Client: The target is a DUF6985 domain-containing protein from Actinomycetota: MTEKNDKRELWGRDFELPVSFVCASNEDILDSQRQARDAFLASWNEVEASKDAIARYCLNRDGDLIGDSITNIFKYVIPTDIFVLRNTDVHEVALMCNYRYDPEHGLAAVFENERLKKIIPQDEL

The starting nanobody is: QLQLVESGGGLVQAGGSMRLSCAASRNIRIYLMGWHRQAPGKQRELVAKIGDGSPEYADSVKGRFTISRDNTKNTVYLQMNSLKVEDTAVYYCAAENLIRGKTYWGQGTQVTVSS

Predicted complex (target, then binder):
């Protein structure tokens, strides 16, 4: 299930990032997923702060192609949507991004309880 | 790549029981898990599927088969009771990625029900 989201600024550029809830077609969205969505959006400063970690991920993985630093993250990484996972223990939310050097799998910045935990290809969620 | 390995198949008498297992190579939390079967000369058919909610079953197995999942072990089970000769098939584990829709398949395990 996917919700439209209001425009908000991320890393200096405006995005309308839809929120998708991970569930099968015959399942309901959990109350814990709704709570995780609300907390994630209310803590947007933590999402803003993830820019440098995402840049480091890109450089660690593909520094041979990128060089020593990233001055414009949008040359490599474009946020596309927000995925709320089915986790009843913690708020687990992923910022899903296209990634220039992994067009098939992109990347996901995974937040637990509104703090960045890891950055992984999307097929590893 | 997600890998799925089925086990537990074999020969069983009609009226008997058998439990199939499907071990996944990683976390299955974002996957709709399922069992399909293919009898000789027939197309592959859904037997059961399970996300995080209530399982769904093919009409032919309702009340006899139970699908369950254990995300902590990355494993899905199919408990088959009151087996019939028409349940004879190769049983395949399937995982549908709920984010991108890609489906992964195991290599299958043979179940043979003798009269």
């Amino acid at each position: 299930m996917t919700e439209k989201n209001d425009k908000r600024e991320l890393w200096g550029r405006d995005f309308e990032l839809p929120v998708s809830f991970v569930c099968a077609s015959n399942e309901d969205i959990l109350d814990s997923q709704r709570q995780a969505r609300d907390a994630f959006l209310a803590s947007w400063n933590e999402v803003e702060a993830s820019k440098d970690a995402i840049a480091r991920y890109c450089l660690n993985r593909d520094g041979d192609l990128i060089g020593d630093s990233i001055t414009n993250i949008f040359k490599y990484v474009i946020p596309t949507d927000i995925f709320v996972l089915r986790n009843t223990d913690v708020h687990e939310v992923a910022l899903m991004c296209n990634y220039r050097y992994d067009p098939e799998h992109g990347l996901a910045a995974v937040f637990e309880n509104e703090r960045l935990k890891k950055i992984i290809p999307q097929d590893e969620l | 790549q997600l890998q799925l390995v089925e086990s537990g198949g074999g020969l069983v008498q009609a009226g008997g029981s058998m439990r199939l297992s499907c071990a996944a190579s990683r976390n299955i939390r974002i996957y709709l898990m399922g069992w399909h079967r293919q009898a000789p000369g027939k197309q592959r058919e859904l037997v059961a599927k399970i996300g995080d909610g209530s399982p769904e079953y093919a009409d032919s197995v309702k009340g006899r088969f139970t699908i369950s999942r254990d995300n902590t072990k990355n494993t899905v089970y199919l408990q088959m009771n009151s087996l019939k000769v028409e349940d004879t098939a190769v049983y395949y584990c399937a995982a549908e990625n709920l984010i991108r829709g890609k489906t992964y398949w195991g290599q299958g395990t043979q179940v043979t029900v003798s009269s």

Consultant: All structures and effects on binding discussed here are computed by a model, not measured.

Client: Numbering each chain sequentially, should the binder variant R29F/G51H bind worse than the start?

Consultant: Yes, it is predicted to bind worse. Binder R29 forms a salt bridge with target E92, while G51 grazes target E27. The variant cannot be placed reliably, so its contacts are unknown. Phenylalanine cannot keep the charge pair, but histidine's bulk may also matter.

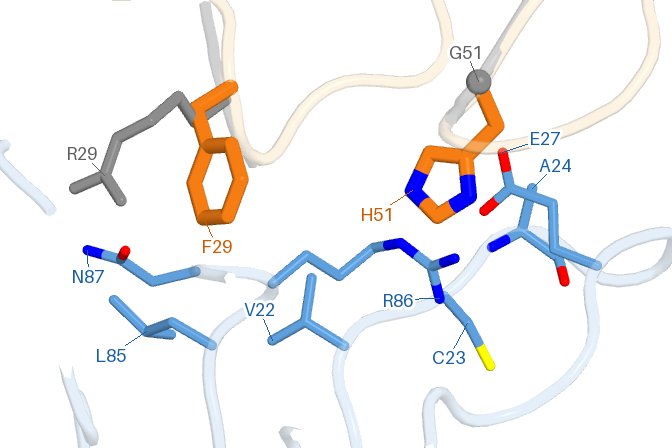
R29F/G51H is laid onto the earlier pose, with old side chains gray, new ones orange and target residues, including E27, L85 and R86, blue. Throughout, dashed lines are the polar contacts of just the one model drawn; a bond that most other predictions lack is treated as absent in the text.

Client: True or false: G51P/D52K changes binding very little.

Consultant: False; predicted binding deteriorates. Binder D52 makes a backbone hydrogen bond to target E27, and both packs against and forms a salt bridge with target R86. No dependable pose emerges, but lysine would plausibly repel that arginine, and proline could distort the loop.

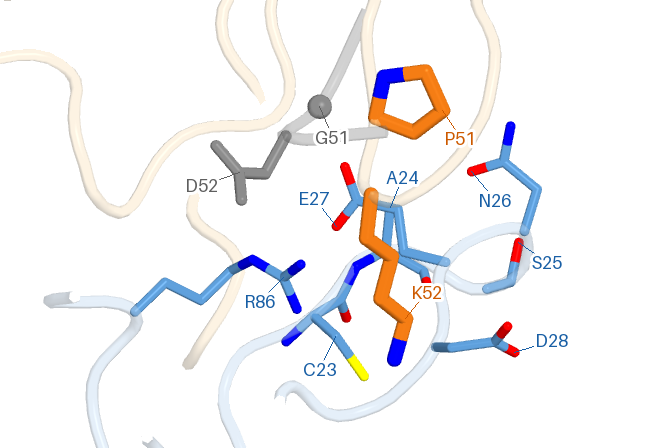
G51P/D52K is laid onto the earlier pose near target N26, E27 and R86.

Client: What is the expected affinity change for R100Y/K102E?

Consultant: A predicted decrease. In the binder's CDR3, R100 and K102 only brush target Q122 and E104, respectively, and the new arrangement is uncertain. Such light contacts explain little, though losing positive charge near an acidic target residue may hurt.

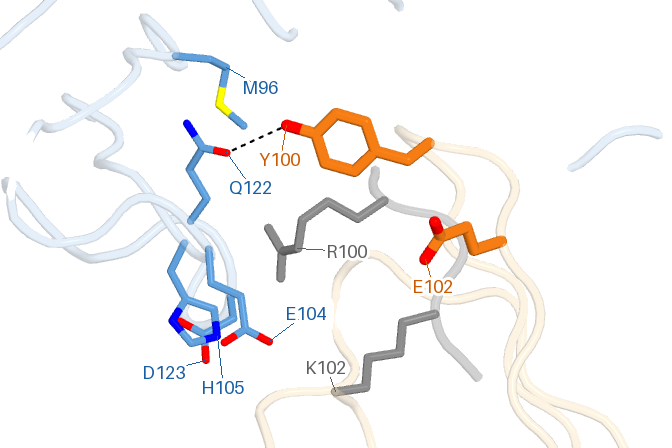
R100Y/K102E is shown with target E104, Q122 and D123.

Client: In short, what is the expected effect of L32Y/I99F?

Consultant: It is expected to diminish binding greatly. Binder L32 scarcely meets target A24, but I99 sits against hydrophobic target residues F83, M96 and L125. The aromatic rings may be too large, though with no trustworthy pose and two swaps, I cannot blame either alone.

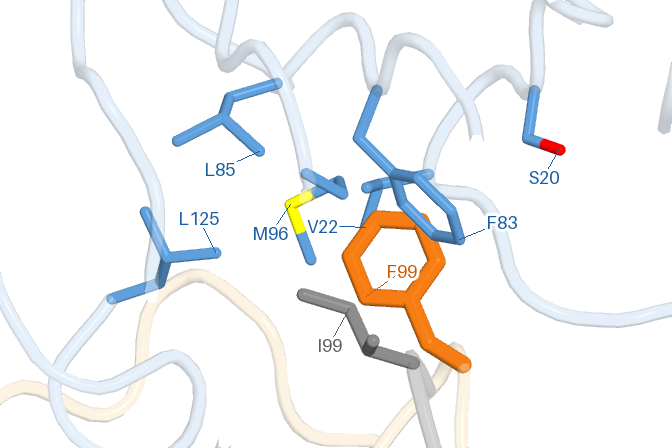
I99F is laid onto the earlier pose among target F83, M96 and L125.

Client: Does R26N/L98Y retain, exceed or fall short of the starting design's binding?

Consultant: It falls short in the prediction, so the start remains the working design. Binder R26 forms a salt bridge with target D123, and L98 lies against target V22, C23 and A24. The new contacts are unresolved; asparagine gives up the charge, and tyrosine may fit that stretch poorly.

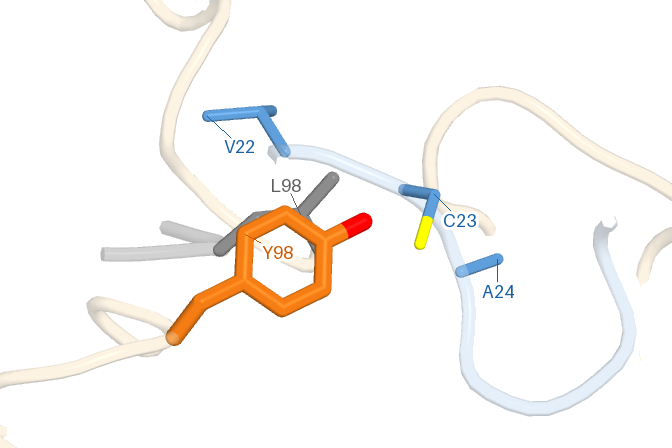
L98Y is shown with target V22, C23 and A24.

Client: Should Y31K bind worse than the working design?

Consultant: Yes, modelled binding is weaker. Binder Y31 only skims target D123, and the lysine variant has no convincing placement. The contacts do not explain the loss, but a nearby target acid apparently does not guarantee that a positive charge helps.

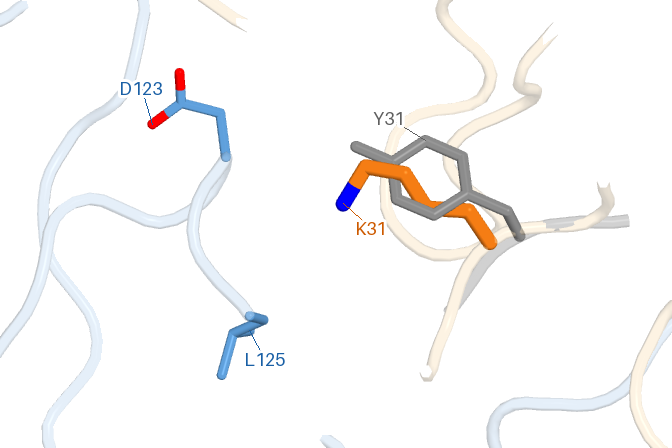
Y31K is shown with target D123 and L125.

Client: True or false: I30V/E56D makes little difference.

Consultant: False; predicted binding improves, and this becomes the working design. Binder V30 rests on target L125, as isoleucine did. Binder E56 packed against and hydrogen-bonded to target N26, which D56 hardly reaches. Both swaps shorten a side chain while keeping its chemistry, but the contacts do not reveal which helps or why.

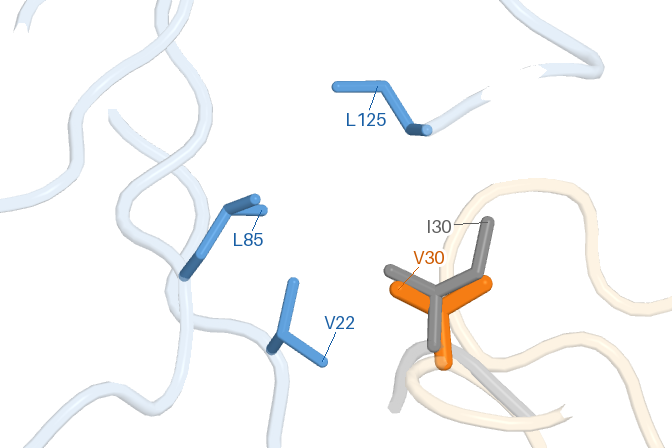
I30V is shown with target V22, L85 and L125.

Client: What affinity change is expected for G51E/D56P?

Consultant: A large computed decrease. Binder G51 and D56 lightly touch target E27 and N26, respectively, and the variant's position is unclear. Glutamate might repel target E27, while proline might force an unsuitable shape on CDR2.

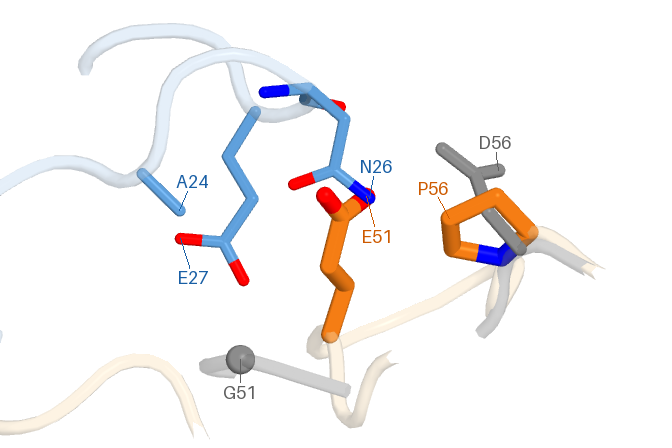
G51E/D56P is laid onto the earlier pose near target A24, N26 and E27.

Client: Briefly, what should R26H/L32I do to binding?

Consultant: It is expected to weaken it sharply. In the working design, binder R26 pairs with target D123, and L32 now packs against target A24. The variant has no reliable pose. Histidine, shorter and mostly neutral, probably loses the salt bridge, and isoleucine's branching may disturb the packing.

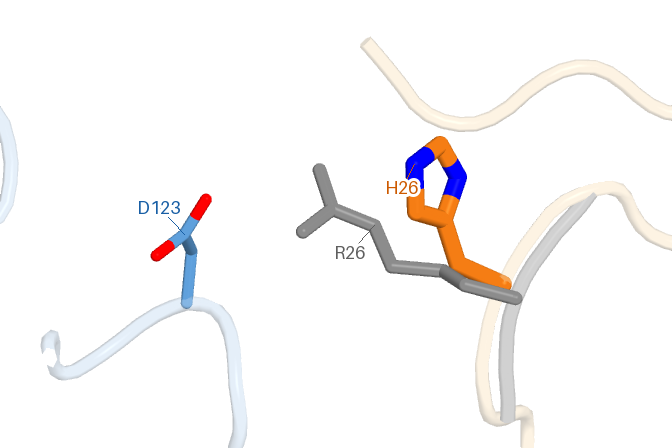
R26H is laid onto the earlier pose beside target D123.

Client: Does I99V match, exceed or fall short of the working design?

Consultant: It falls far short in predicted binding. Binder I99 nestles against target F83 and L125, while valine's contacts cannot be assigned. This swap alone removes just one carbon, which suggests that the hydrophobic patch needs isoleucine's full reach.

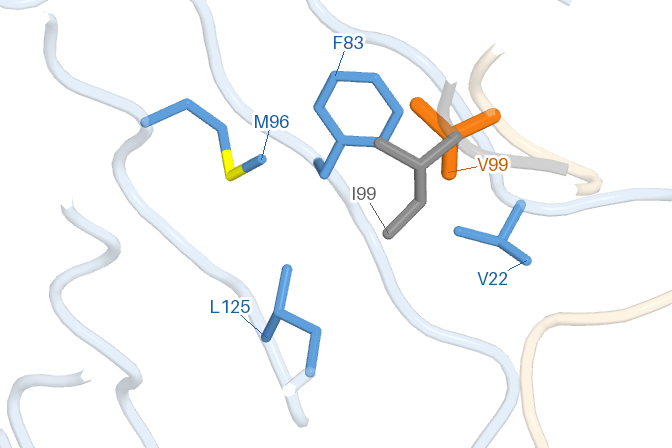
I99V is laid onto the earlier pose among target V22, F83, M96 and L125.

Client: Should D56H/R100S bind worse than the working design?

Consultant: Yes, far worse by prediction. Binder D56 and R100 make only glancing contact with target N26 and Q122, respectively, and the replacements cannot be located with confidence. Those contacts do not account for so large a loss.

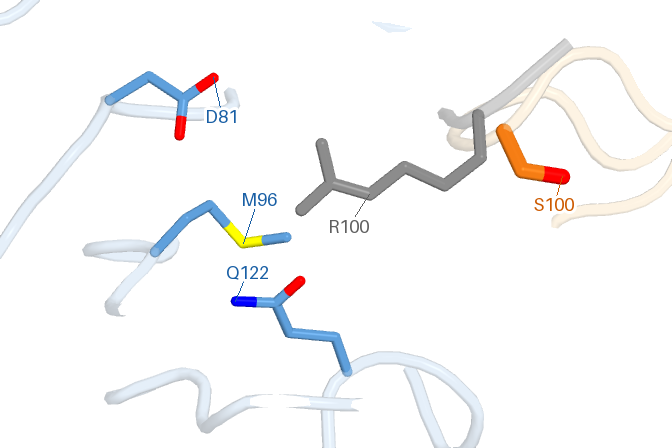
R100S is shown with target D81, M96 and Q122.

Client: True or false: R26K leaves binding nearly unchanged.

Consultant: False; computed binding improves, and the swap joins the working design. Binder K26 keeps the salt bridge that arginine made with target D123. Lysine may suit the geometry better, although the unchanged contact does not explain the gain.

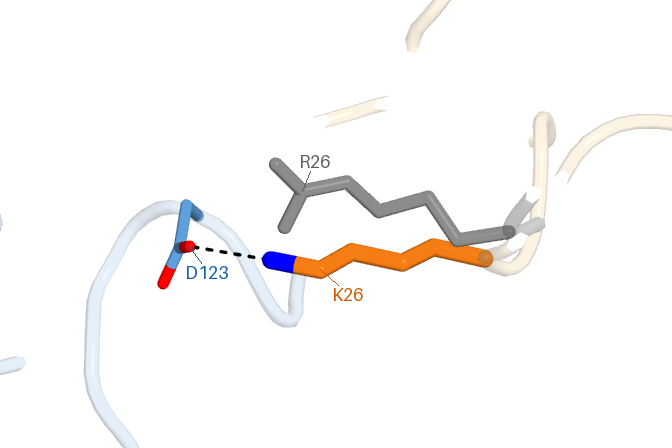
R26K is shown with target D123.

Client: What is the expected affinity change for R29K/K49T?

Consultant: None to speak of is predicted, so neither swap is kept. Binder K29 preserves the salt bridge to target E92, while T49 loses the faint contact K49 had with target S25. Either positive side chain seems to serve at binder position 29, unless the two swaps offset each other.

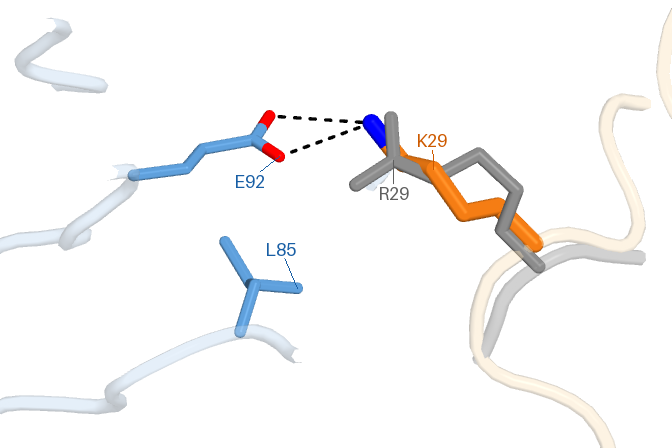
R29K is shown with target L85 and E92.

Client: What effect should G53K/D56S have?

Consultant: It is expected to enhance binding, and both swaps carry forward. Binder K53 keeps glycine's backbone hydrogen bond to target E27. Binder D56, which by now hydrogen-bonds to target N26, becomes a serine that only grazes it. Meanwhile, binder S54 gains backbone hydrogen bonds to target N26 and E27, plus another hydrogen bond to E27. The loop may be better seated, though neither swap can take the credit alone.

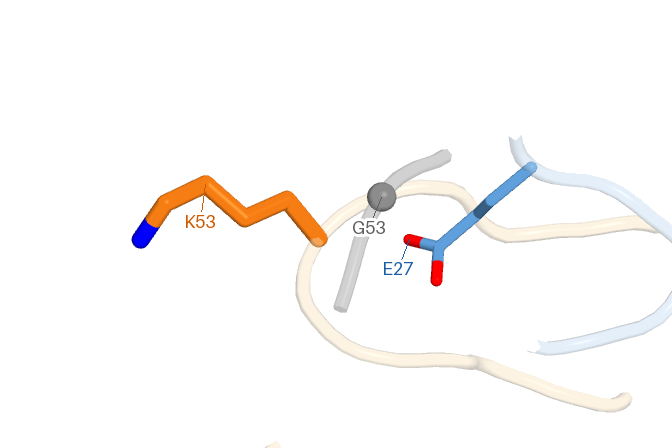
G53K is shown with target E27.

Client: Does D52K/L98M retain, exceed or fall short of that binding?

Consultant: It is predicted to fall far short. Binder D52 holds target E27 and R86, and L98 covers target V22, C23 and A24; the variant yields no credible pose. Both variants containing D52K lose ground, consistent with repulsion from target R86, but neither isolates that swap.

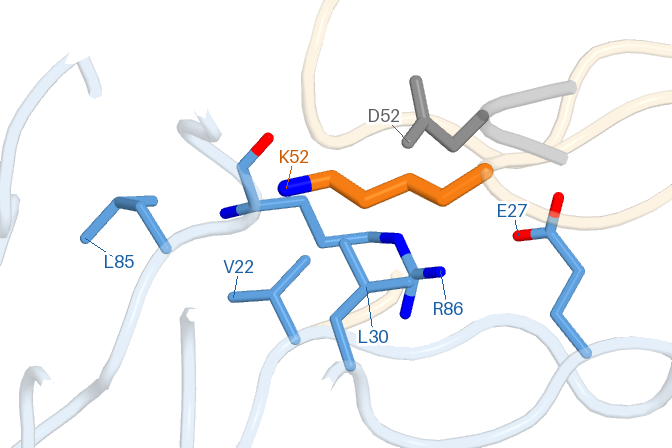
D52K is laid onto the earlier pose near target E27, L85 and R86.

Client: Should P55A/S56D bind worse than the working design?

Consultant: No, it is predicted to bind better, and both swaps are kept. Binder A55 brushes target N26 as proline did. The restored D56 packs against and hydrogen-bonds to N26, which serine hardly touched, while binder S54 loses its additional bond to target E27. Removing proline may let aspartate settle more favorably, but their effects are not separated.

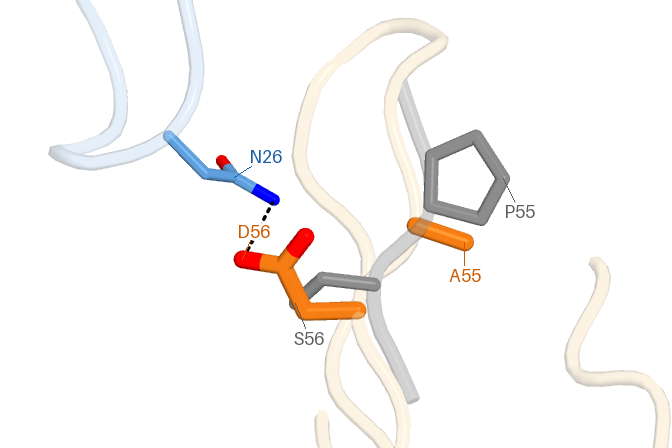
P55A/S56D is shown with target N26.

Client: Which design ranks best overall?

Consultant: That one, with far better predicted binding than the start and a confidently modelled interface. It carries R26K/I30V/G53K/P55A/E56D: QLQLVESGGGLVQAGGSMRLSCAASKNIRVYLMGWHRQAPGKQRELVAKIGDKSADYADSVKGRFTISRDNTKNTVYLQMNSLKVEDTAVYYCAAENLIRGKTYWGQGTQVTVSS

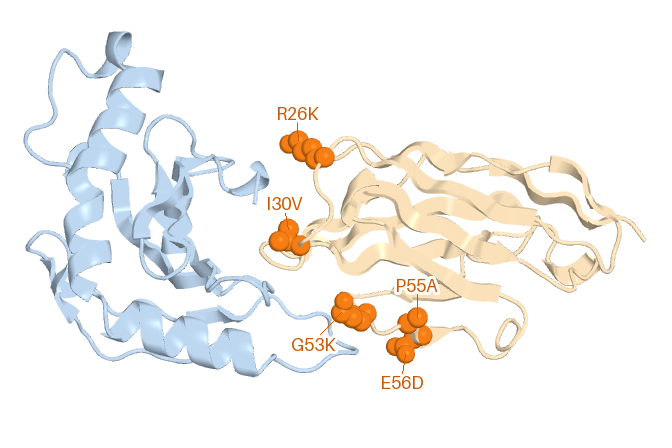
The final complex shows the target in pale blue and the binder in pale orange, with side chains that differ from the start as orange spheres.

Client: What does this target want from a binder?

Consultant: In CDR1, the predictions favor positive side chains facing target acids: lysine at 26 for D123, and arginine or perhaps lysine at 29 for E92. The binder's small hydrophobic V30 packs against target V22 and L125, and binder N27 hydrogen-bonds to the backbone of L125.

In CDR2, they favor aspartate at 52 against target R86, backbone hydrogen bonds from binder positions 52 to 54 to target E27, and aspartate at 56, alongside A55, to engage target N26.

In CDR3, they favor closely fitted aliphatic side chains: L98 on target V22, C23 and A24, and I99 on target V22, F83 and L125, with binder R100 hydrogen-bonding to target Q122.

The clearest binder swaps to avoid are I99V and Y31K. On the weaker evidence of paired swaps, the predictions also disfavor removing the charge at 26, 29 or 100, reversing it at 52, replacing G51 or L32, and putting aromatic rings at 98 or 99.